Editing a nanobody against a RelE/ParE family toxin

The target is a type II toxin-antitoxin system RelE/ParE family toxin from an unclassified Roseomonas.

Target sequence: MRLVWSAEARQLLSEIRLFIAQDNPSAARATVAAIRATAELLLEYPEAGRAEAELGSRRLPVPRTPYRLHSEVRQDRIVILTVWHGARQWPPASS

Starting nanobody, numbered sequentially rather than by an antibody scheme: EVQLVESGGGLVQAGGSLRLSCVASGITVSRSQLAWYRQPPGNERDWVATIFGGIIVYADSVKGRFTVSRDNAKNTLYLQMNSLEPEDTATYYCWDYGSGIWGQGTLVTVSS

Predicted structure:
Amino acid sequence: MRLVWSAEARQLLSEIRLFIAQDNPSAARATVAAIRATAELLLEYPEAGRAEAELGSRRLPVPRTPYRLHSEVRQDRIVILTVWHGARQWPPASS
Amino acid sequence: EVQLVESGGGLVQAGGSLRLSCVASGITVSRSQLAWYRQPPGNERDWVATIFGGIIVYADSVKGRFTVSRDNAKNTLYLQMNSLEPEDTATYYCWDYGSGIWGQGTLVTVSS
């Protein structure tokens, strides 16, 4: 069983890091580490998170951050499809 | 109920431009994570671009040629496609990550 990050997820993770690092590089590193660690839990617990009934994918919150992982279990791998901000408007939208 | 309706597709010559629209209801575009995907004939859907807030990310194959924008007053997401090539021929879909809802798609055909 392998963990694979989609191109979208990799780019979003990079942008999240850069956004936070503008003000707090240490917090940016901690946030990225939390997101990656949460994704690695899926190797031990592939069915973790809330199922999206229509799509065969799962949403898993990243503890102590506003982010969530969207993942899919395939035969030989777990794919992180995207990372997104859960229940709030974030990152701040330009008006 | 979330609905997404794409439009603006058509036939265009290589090197040309098109602007696609995705009109949303049941969500607020400015507060949503949305994406453009495309499905070339006979192939799986491929990721094109994603927007949430002030962050926009693009697939490498379209970077520099495609631009995502939105009009909050019209609750609409746009995809401006420039320098189109035959390999850009596909049905283009918008996607809302929050609801998991796809639009019905709009066909873009790029002729050489």

All structures and binding outcomes here are computed predictions, not measurements.

What do F52M and G54P do in the binder's CDR2? The starting nanobody has no reliable placement on the target, so neither old residue has known contacts.

Result: The pair is predicted to boost binding and becomes the template, the best design so far, on which later rounds build. Met52 lies against target Ile16, His85 and Trp90, with a backbone hydrogen bond to Trp90, while Pro54 meets Phe19 and Trp90. A flexible nonpolar chain and a stiffer loop may suit this hydrophobic patch, though neither edit can be credited alone.

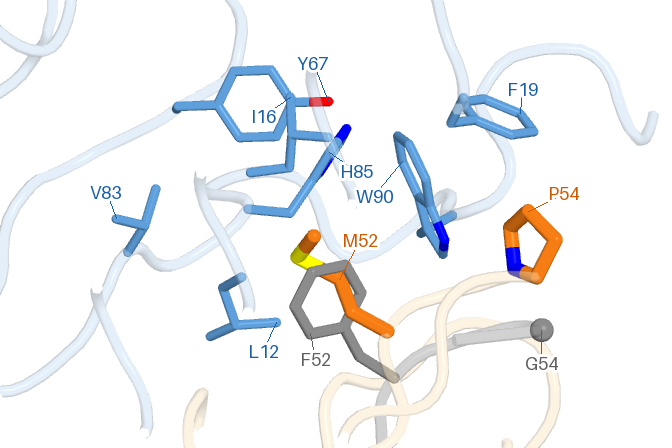
F52M and G54P near target Ile16, Phe19, His85 and Trp90, with old side chains gray, new ones orange and target residues blue. These views use one predicted model apiece and draw its polar contacts as dashes; the text counts only contacts that most of the models share.

What about M52W, which puts a double ring where the binder's methionine meets target Ile16, His85 and Trp90?

Result: This is a poorer predicted binder, with no dependable docking. Rigid tryptophan probably cannot follow a contour that methionine bends to fit.

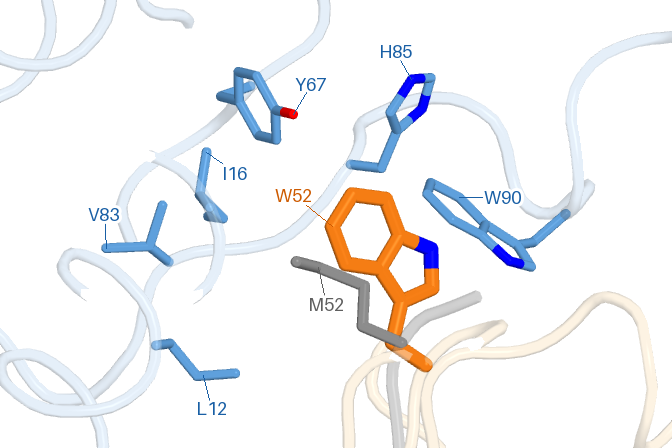
M52W beside target Ile16, His85 and Trp90.

How do V57Y and Y97K fare together? Binder Val57 in CDR2 rests on target Gln11, Leu12 and Glu15. Tyr97 in CDR3 contacts Thr82 and hydrogen-bonds to Glu8 and, through its backbone, Arg59.

Result: They are predicted to be severely damaging, leaving no trustworthy complex. Tyrosine may crowd the target helix, or lysine may be repelled by Arg59; this round cannot separate the two.

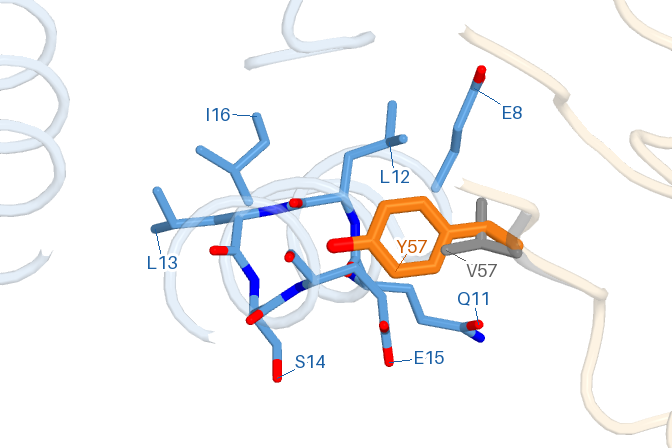
V57Y, laid onto the template's pose, near target Gln11, Leu12 and Glu15.

What happens with V57P, where the binder's valine sits against the helix at target Gln11, Leu12 and Glu15?

Result: Proline is predicted to diminish binding. It keeps only Leu12, and binder Pro54 and the Met52 backbone lose their contacts with target Trp90. New hydrogen bonds, from binder Tyr37 to target Glu8 and binder Asp60 to target Gln11, do not compensate. Proline probably covers the helix less well and distorts CDR2.

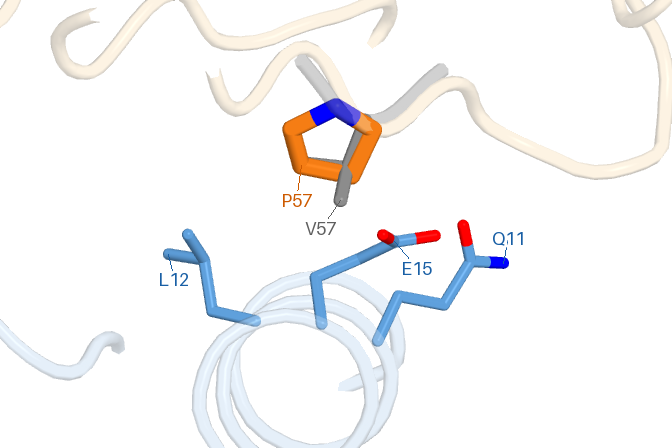
V57P beside target Gln11, Leu12 and Glu15.

Does A59S matter, at a binder CDR2 position that only grazes target Gln11?

Result: It is predicted to be tolerated, with little change, and the template stays. Serine finds no lasting partner, suggesting that this position lies at the margin of the interface.

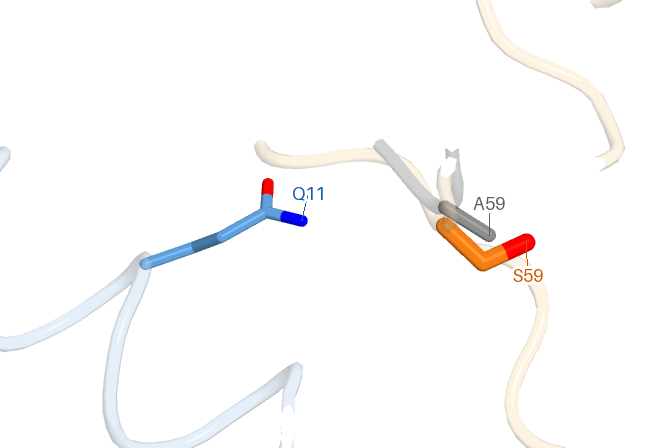
A59S near target Gln11.

What does G98D do in the binder's CDR3, where glycine brushes target Arg59 and Trp84?

Result: The variant is a poorer predicted binder and has no reliable placement. An acid near arginine looks attractive, so the contacts do not explain this. One possibility is the cost of shielding a charge from water beside Trp84.

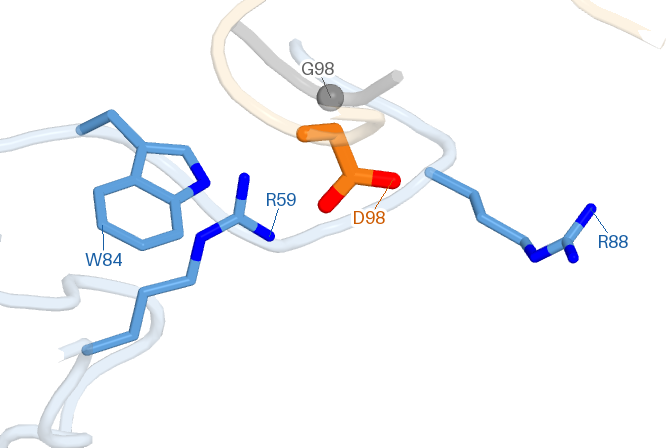
G98D near target Arg59, Trp84 and Arg88.

What follows from Y97D? The binder's tyrosine contacts target Glu8 and Thr82, hydrogen-bonding to Glu8 and, by its backbone, to Arg59.

Result: Predicted binding is diminished. Yet Asp97 keeps the backbone bond, forms a salt bridge with Arg59, hydrogen-bonds to His70 and touches Trp84. Binder Gln33 and Tyr37 also gain hydrogen bonds to target Thr82 and Glu8, respectively. These gains may not repay the cost of burying a charge near acidic Glu8.

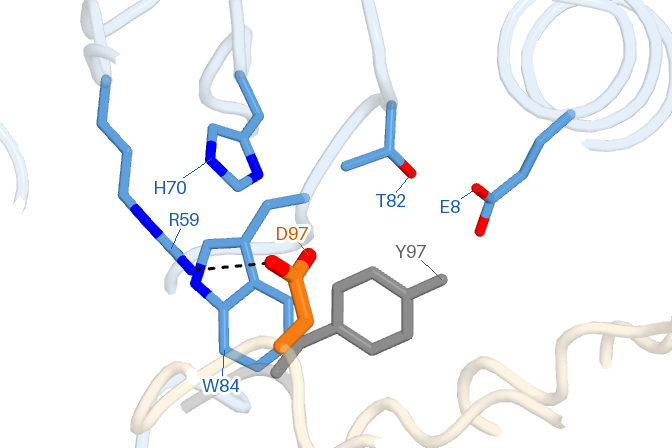
Y97D among target Glu8, Arg59, His70, Thr82 and Trp84.

How does the binder respond to R31K with G98P? Its Arg31 in CDR1 skims target Arg88, Gln89 and Trp90, and its Gly98 skims Arg59 and Trp84.

Result: The pair is predicted to be tolerated, without enough gain to replace the template. Lys31 meets target Gln89 and Pro98 meets Trp84. Binder Tyr37 gains a hydrogen bond to target Glu8, while Met52 loses its backbone bond to Trp90. Position 98 apparently has room for an uncharged side chain, although the two edits could offset each other.

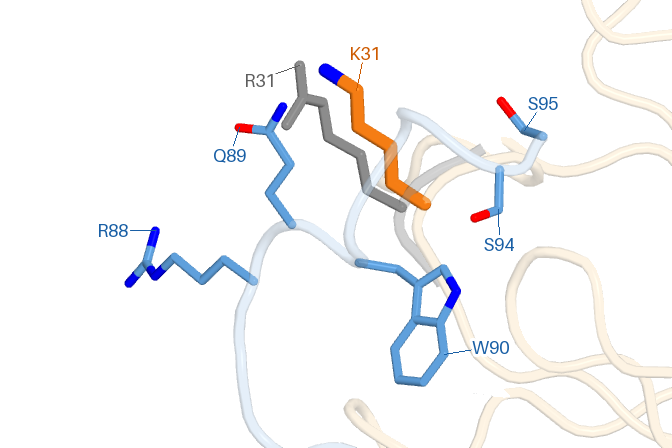
R31K near target Arg88, Gln89 and Trp90.

What is the effect of S32M, lengthening a binder CDR1 serine that has only slight contact with target Trp90?

Result: It is predicted to be damaging. Met32 reaches target Gln89, but Trp90 loses both its contact with binder Pro54 and its bond to the Met52 backbone. The longer chain may nudge this target loop away from CDR2.

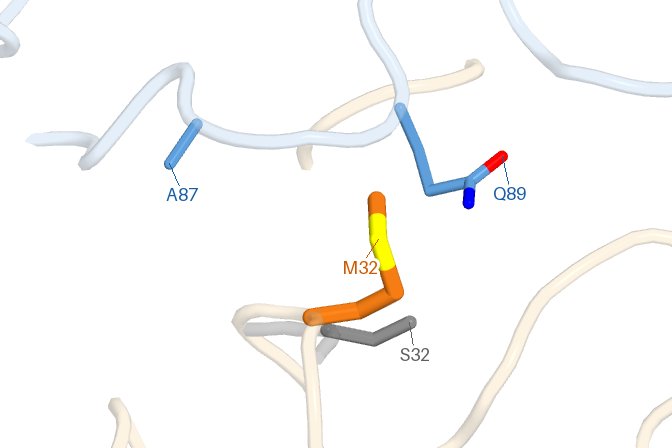
S32M near target Ala87 and Gln89.

What do Q33F and I55H bring? Binder Gln33 in CDR1 hydrogen-bonds to the backbone of target Val83 and His85 and lies against Trp84. Ile55 in CDR2 covers target Glu15, Ile16 and Phe19.

Result: This is a far poorer predicted binder, with no credible docking. Phenylalanine's side chain cannot make glutamine's hydrogen bonds, and histidine brings polarity to a largely greasy surface. Either could be responsible.

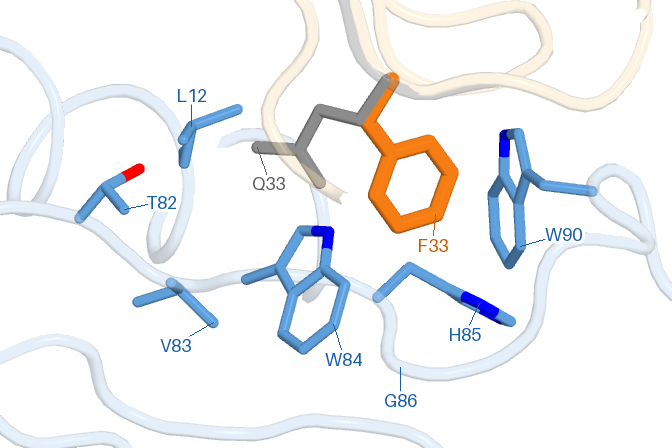
Q33F, laid onto the template's pose, near target Val83, Trp84 and His85.

How does V57L fare, adding one carbon where the binder meets target Gln11, Leu12 and Glu15?

Result: Leucine is predicted to diminish binding sharply, and the complex no longer settles reliably. Alongside the proline result, this suggests a need for valine's particular shape, short and branched close to the backbone.

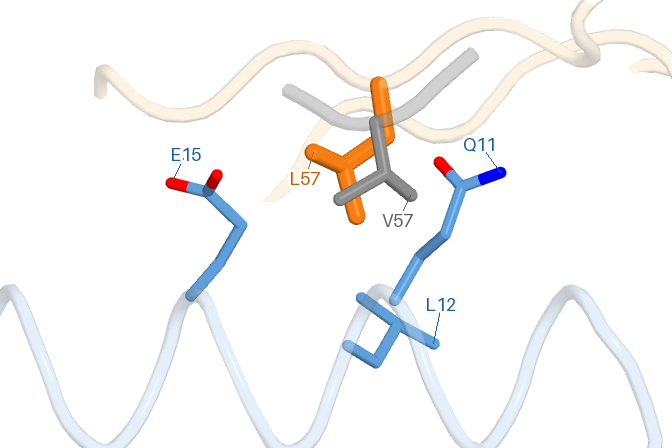
V57L beside target Gln11, Leu12 and Glu15.

What does S30F change in the binder's CDR1, where serine lightly touches target Trp90 and Pro91?

Result: Predicted binding is essentially unchanged, and the edit is not kept. Phe30 rests on Pro91, probably too near the rim of the interface to add much.

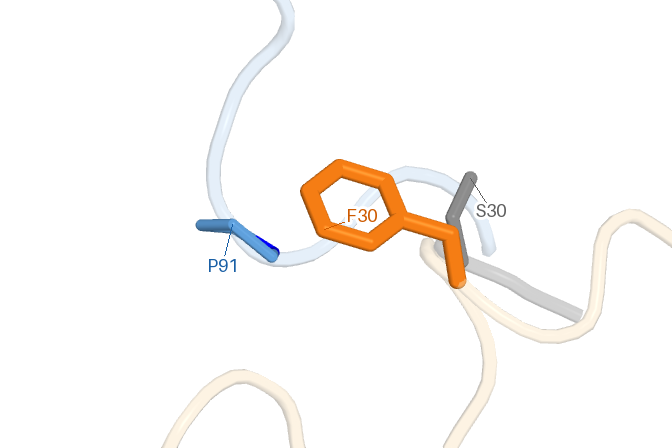
S30F beside target Pro91.

What comes of G100R, at a binder CDR3 glycine with no persistent target contact?

Result: Arginine is predicted to be advantageous and joins the template. It lies along target Glu52 and forms a salt bridge with it. This added reach seems to outweigh both the nearby positive charge of target Arg59 and the loss of binder Met52's backbone bond to target Trp90.

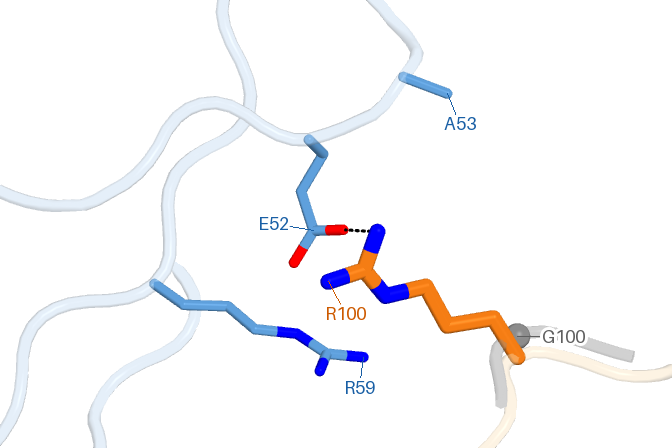
G100R near target Glu52 and Arg59.

What does Y97T do? The binder's tyrosine now lies against target Thr82 and Trp84, hydrogen-bonding to Glu8 and, through its backbone, Arg59.

Result: The variant is a better predicted binder and becomes the template. Thr97 keeps only Trp84, while binder Gly98 takes over the backbone bond to target Arg59. Binder Arg100 trades its Glu52 salt bridge for a hydrogen bond to target Ser57, and binder Met52 shifts from target Tyr67 to Leu12. A small neutral residue may let CDR3 settle without the charge that aspartate brought.

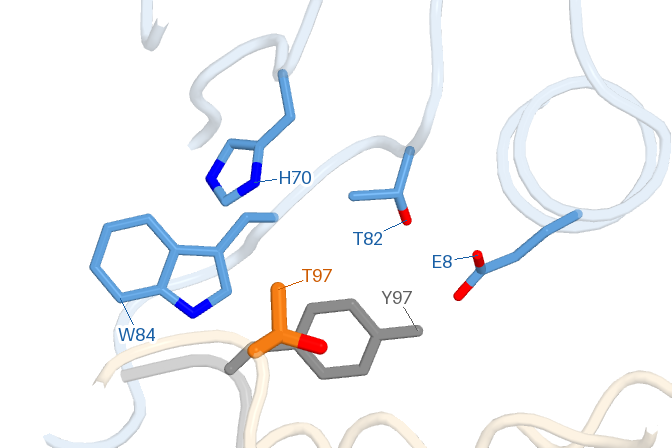
Y97T near target Glu8, His70, Thr82 and Trp84.

What does V57L do on this template, where the binder's valine still meets target Gln11, Leu12 and Glu15?

Result: It is again predicted to be severely damaging, with no dependable placement. The CDR3 edits evidently leave the shape requirement at this helix intact.

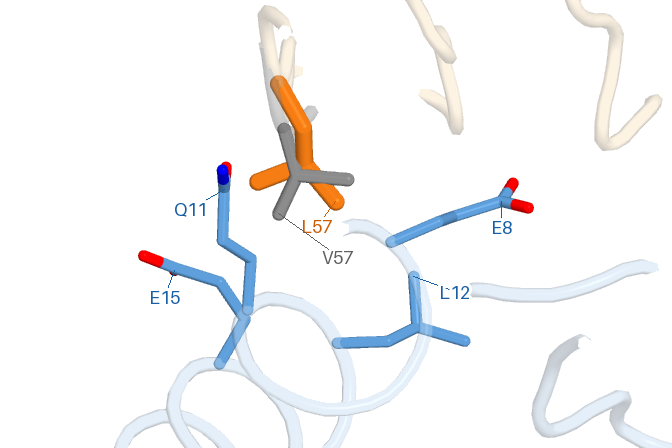
V57L near target Glu8, Gln11, Leu12 and Glu15.

How do Q33L and R100Y combine? Binder Gln33 touches target Trp84 and bonds to the Val83 and His85 backbone. Binder Arg100, close to target Arg59, lies against Glu52 and His70 and hydrogen-bonds to Ser57 and His70.

Result: Predicted binding is greatly diminished, and no convincing complex forms. Leucine lacks glutamine's hydrogen-bonding amide, and tyrosine lacks arginine's charge and flexibility. Both variants that replace Gln33 fare badly, but each carries another edit, so its importance remains an inference.

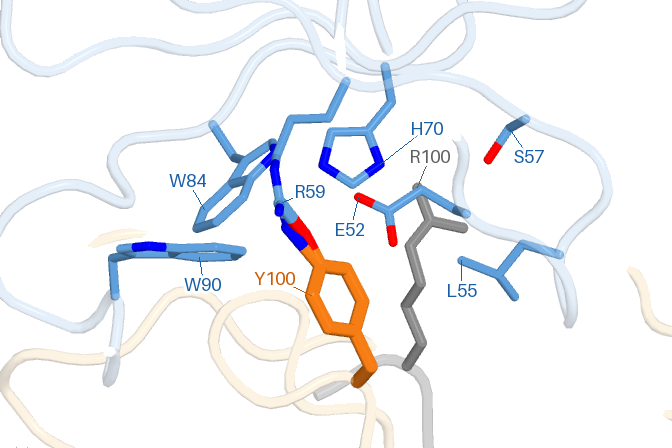
R100Y near target Glu52, Ser57, Arg59 and His70.

What happens with G53I and I55Y in the binder's CDR2? Gly53 just brushes target Trp90, while Ile55 covers Glu15, Ile16, Phe19 and Trp90.

Result: Together they make a far poorer predicted binder. Ile53 finds no steady partner, and Tyr55 keeps the helix contacts but not Trp90. Binder Met52 loses target Ile16 and Trp90, and binder Gln33 loses its bond to the His85 backbone. Added bulk at either position, or lost glycine flexibility, probably unseats the loop.

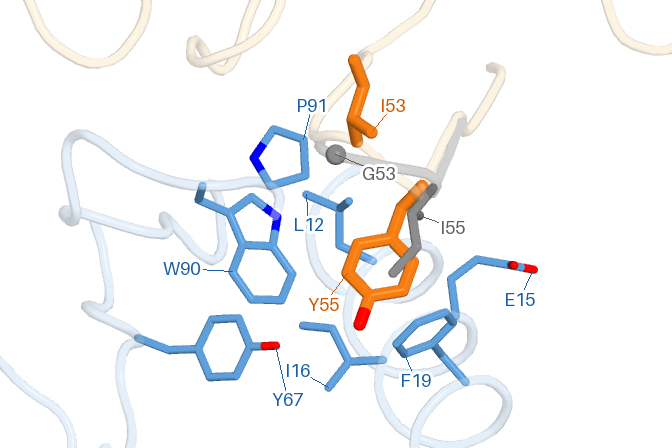
G53I and I55Y near target Glu15, Ile16, Phe19 and Trp90.

What about I55L, moving the branch of the binder side chain that covers target Glu15, Ile16, Phe19 and Trp90?

Result: It is predicted to be tolerated, with no clear gain, so the template stays. Leucine keeps the same partners, suggesting that this site is less particular about branching than position 57.

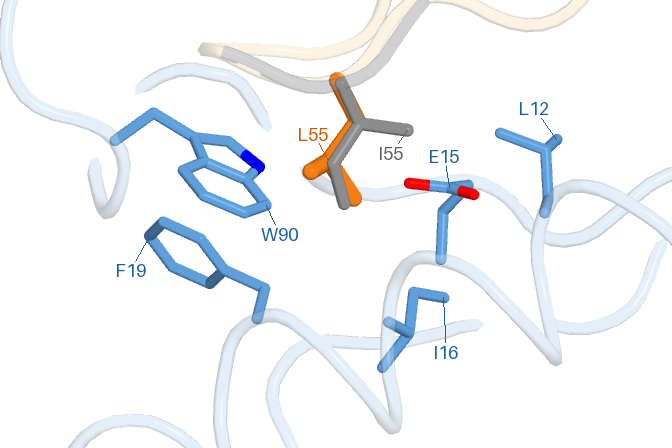
I55L among target Glu15, Ile16, Phe19 and Trp90.

The best design overall carries F52M, G54P, Y97T and G100R. It is a far better predicted binder than the start, though its modelled interface is only moderately certain.

Final sequence: EVQLVESGGGLVQAGGSLRLSCVASGITVSRSQLAWYRQPPGNERDWVATIMGPIIVYADSVKGRFTVSRDNAKNTLYLQMNSLEPEDTATYYCWDTGSRIWGQGTLVTVSS

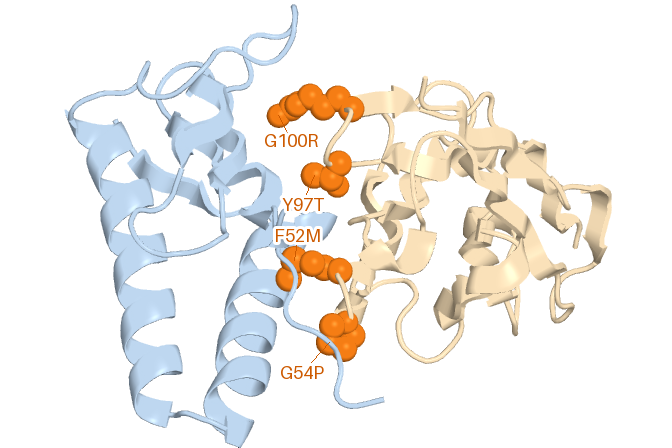
The whole final complex, with the target pale blue, the binder pale orange and side chains that differ from the start as orange spheres.

What does this target want from a binder? The predictions favor a closely fitted, nonpolar CDR2 over target Leu12, Ile16, Phe19 and Trp90: flexible methionine at binder position 52, proline at 54, isoleucine or leucine at 55, and valine at 57. Binder Trp47, Thr50 and the Tyr58 backbone add contacts along the same target helix, at Ala7, Glu8 and Gln11.

On the target's strands and nearby loops, the models favor keeping binder Gln33 to hydrogen-bond to the backbone of Val83 and His85. They also favor small, neutral threonine at 97 against Trp84, and arginine at 100 reaching Glu52, Ser57 and His70.

The predictions argue against tryptophan at binder position 52, leucine or proline at 57, methionine at 32, aspartate at 97 or 98, and added bulk at 53 and 55 together. Edits at the edges, at 30 and 59, make little predicted difference. Extra hydrogen bonds or salt bridges do not by themselves make a better predicted binder; fit appears to matter more.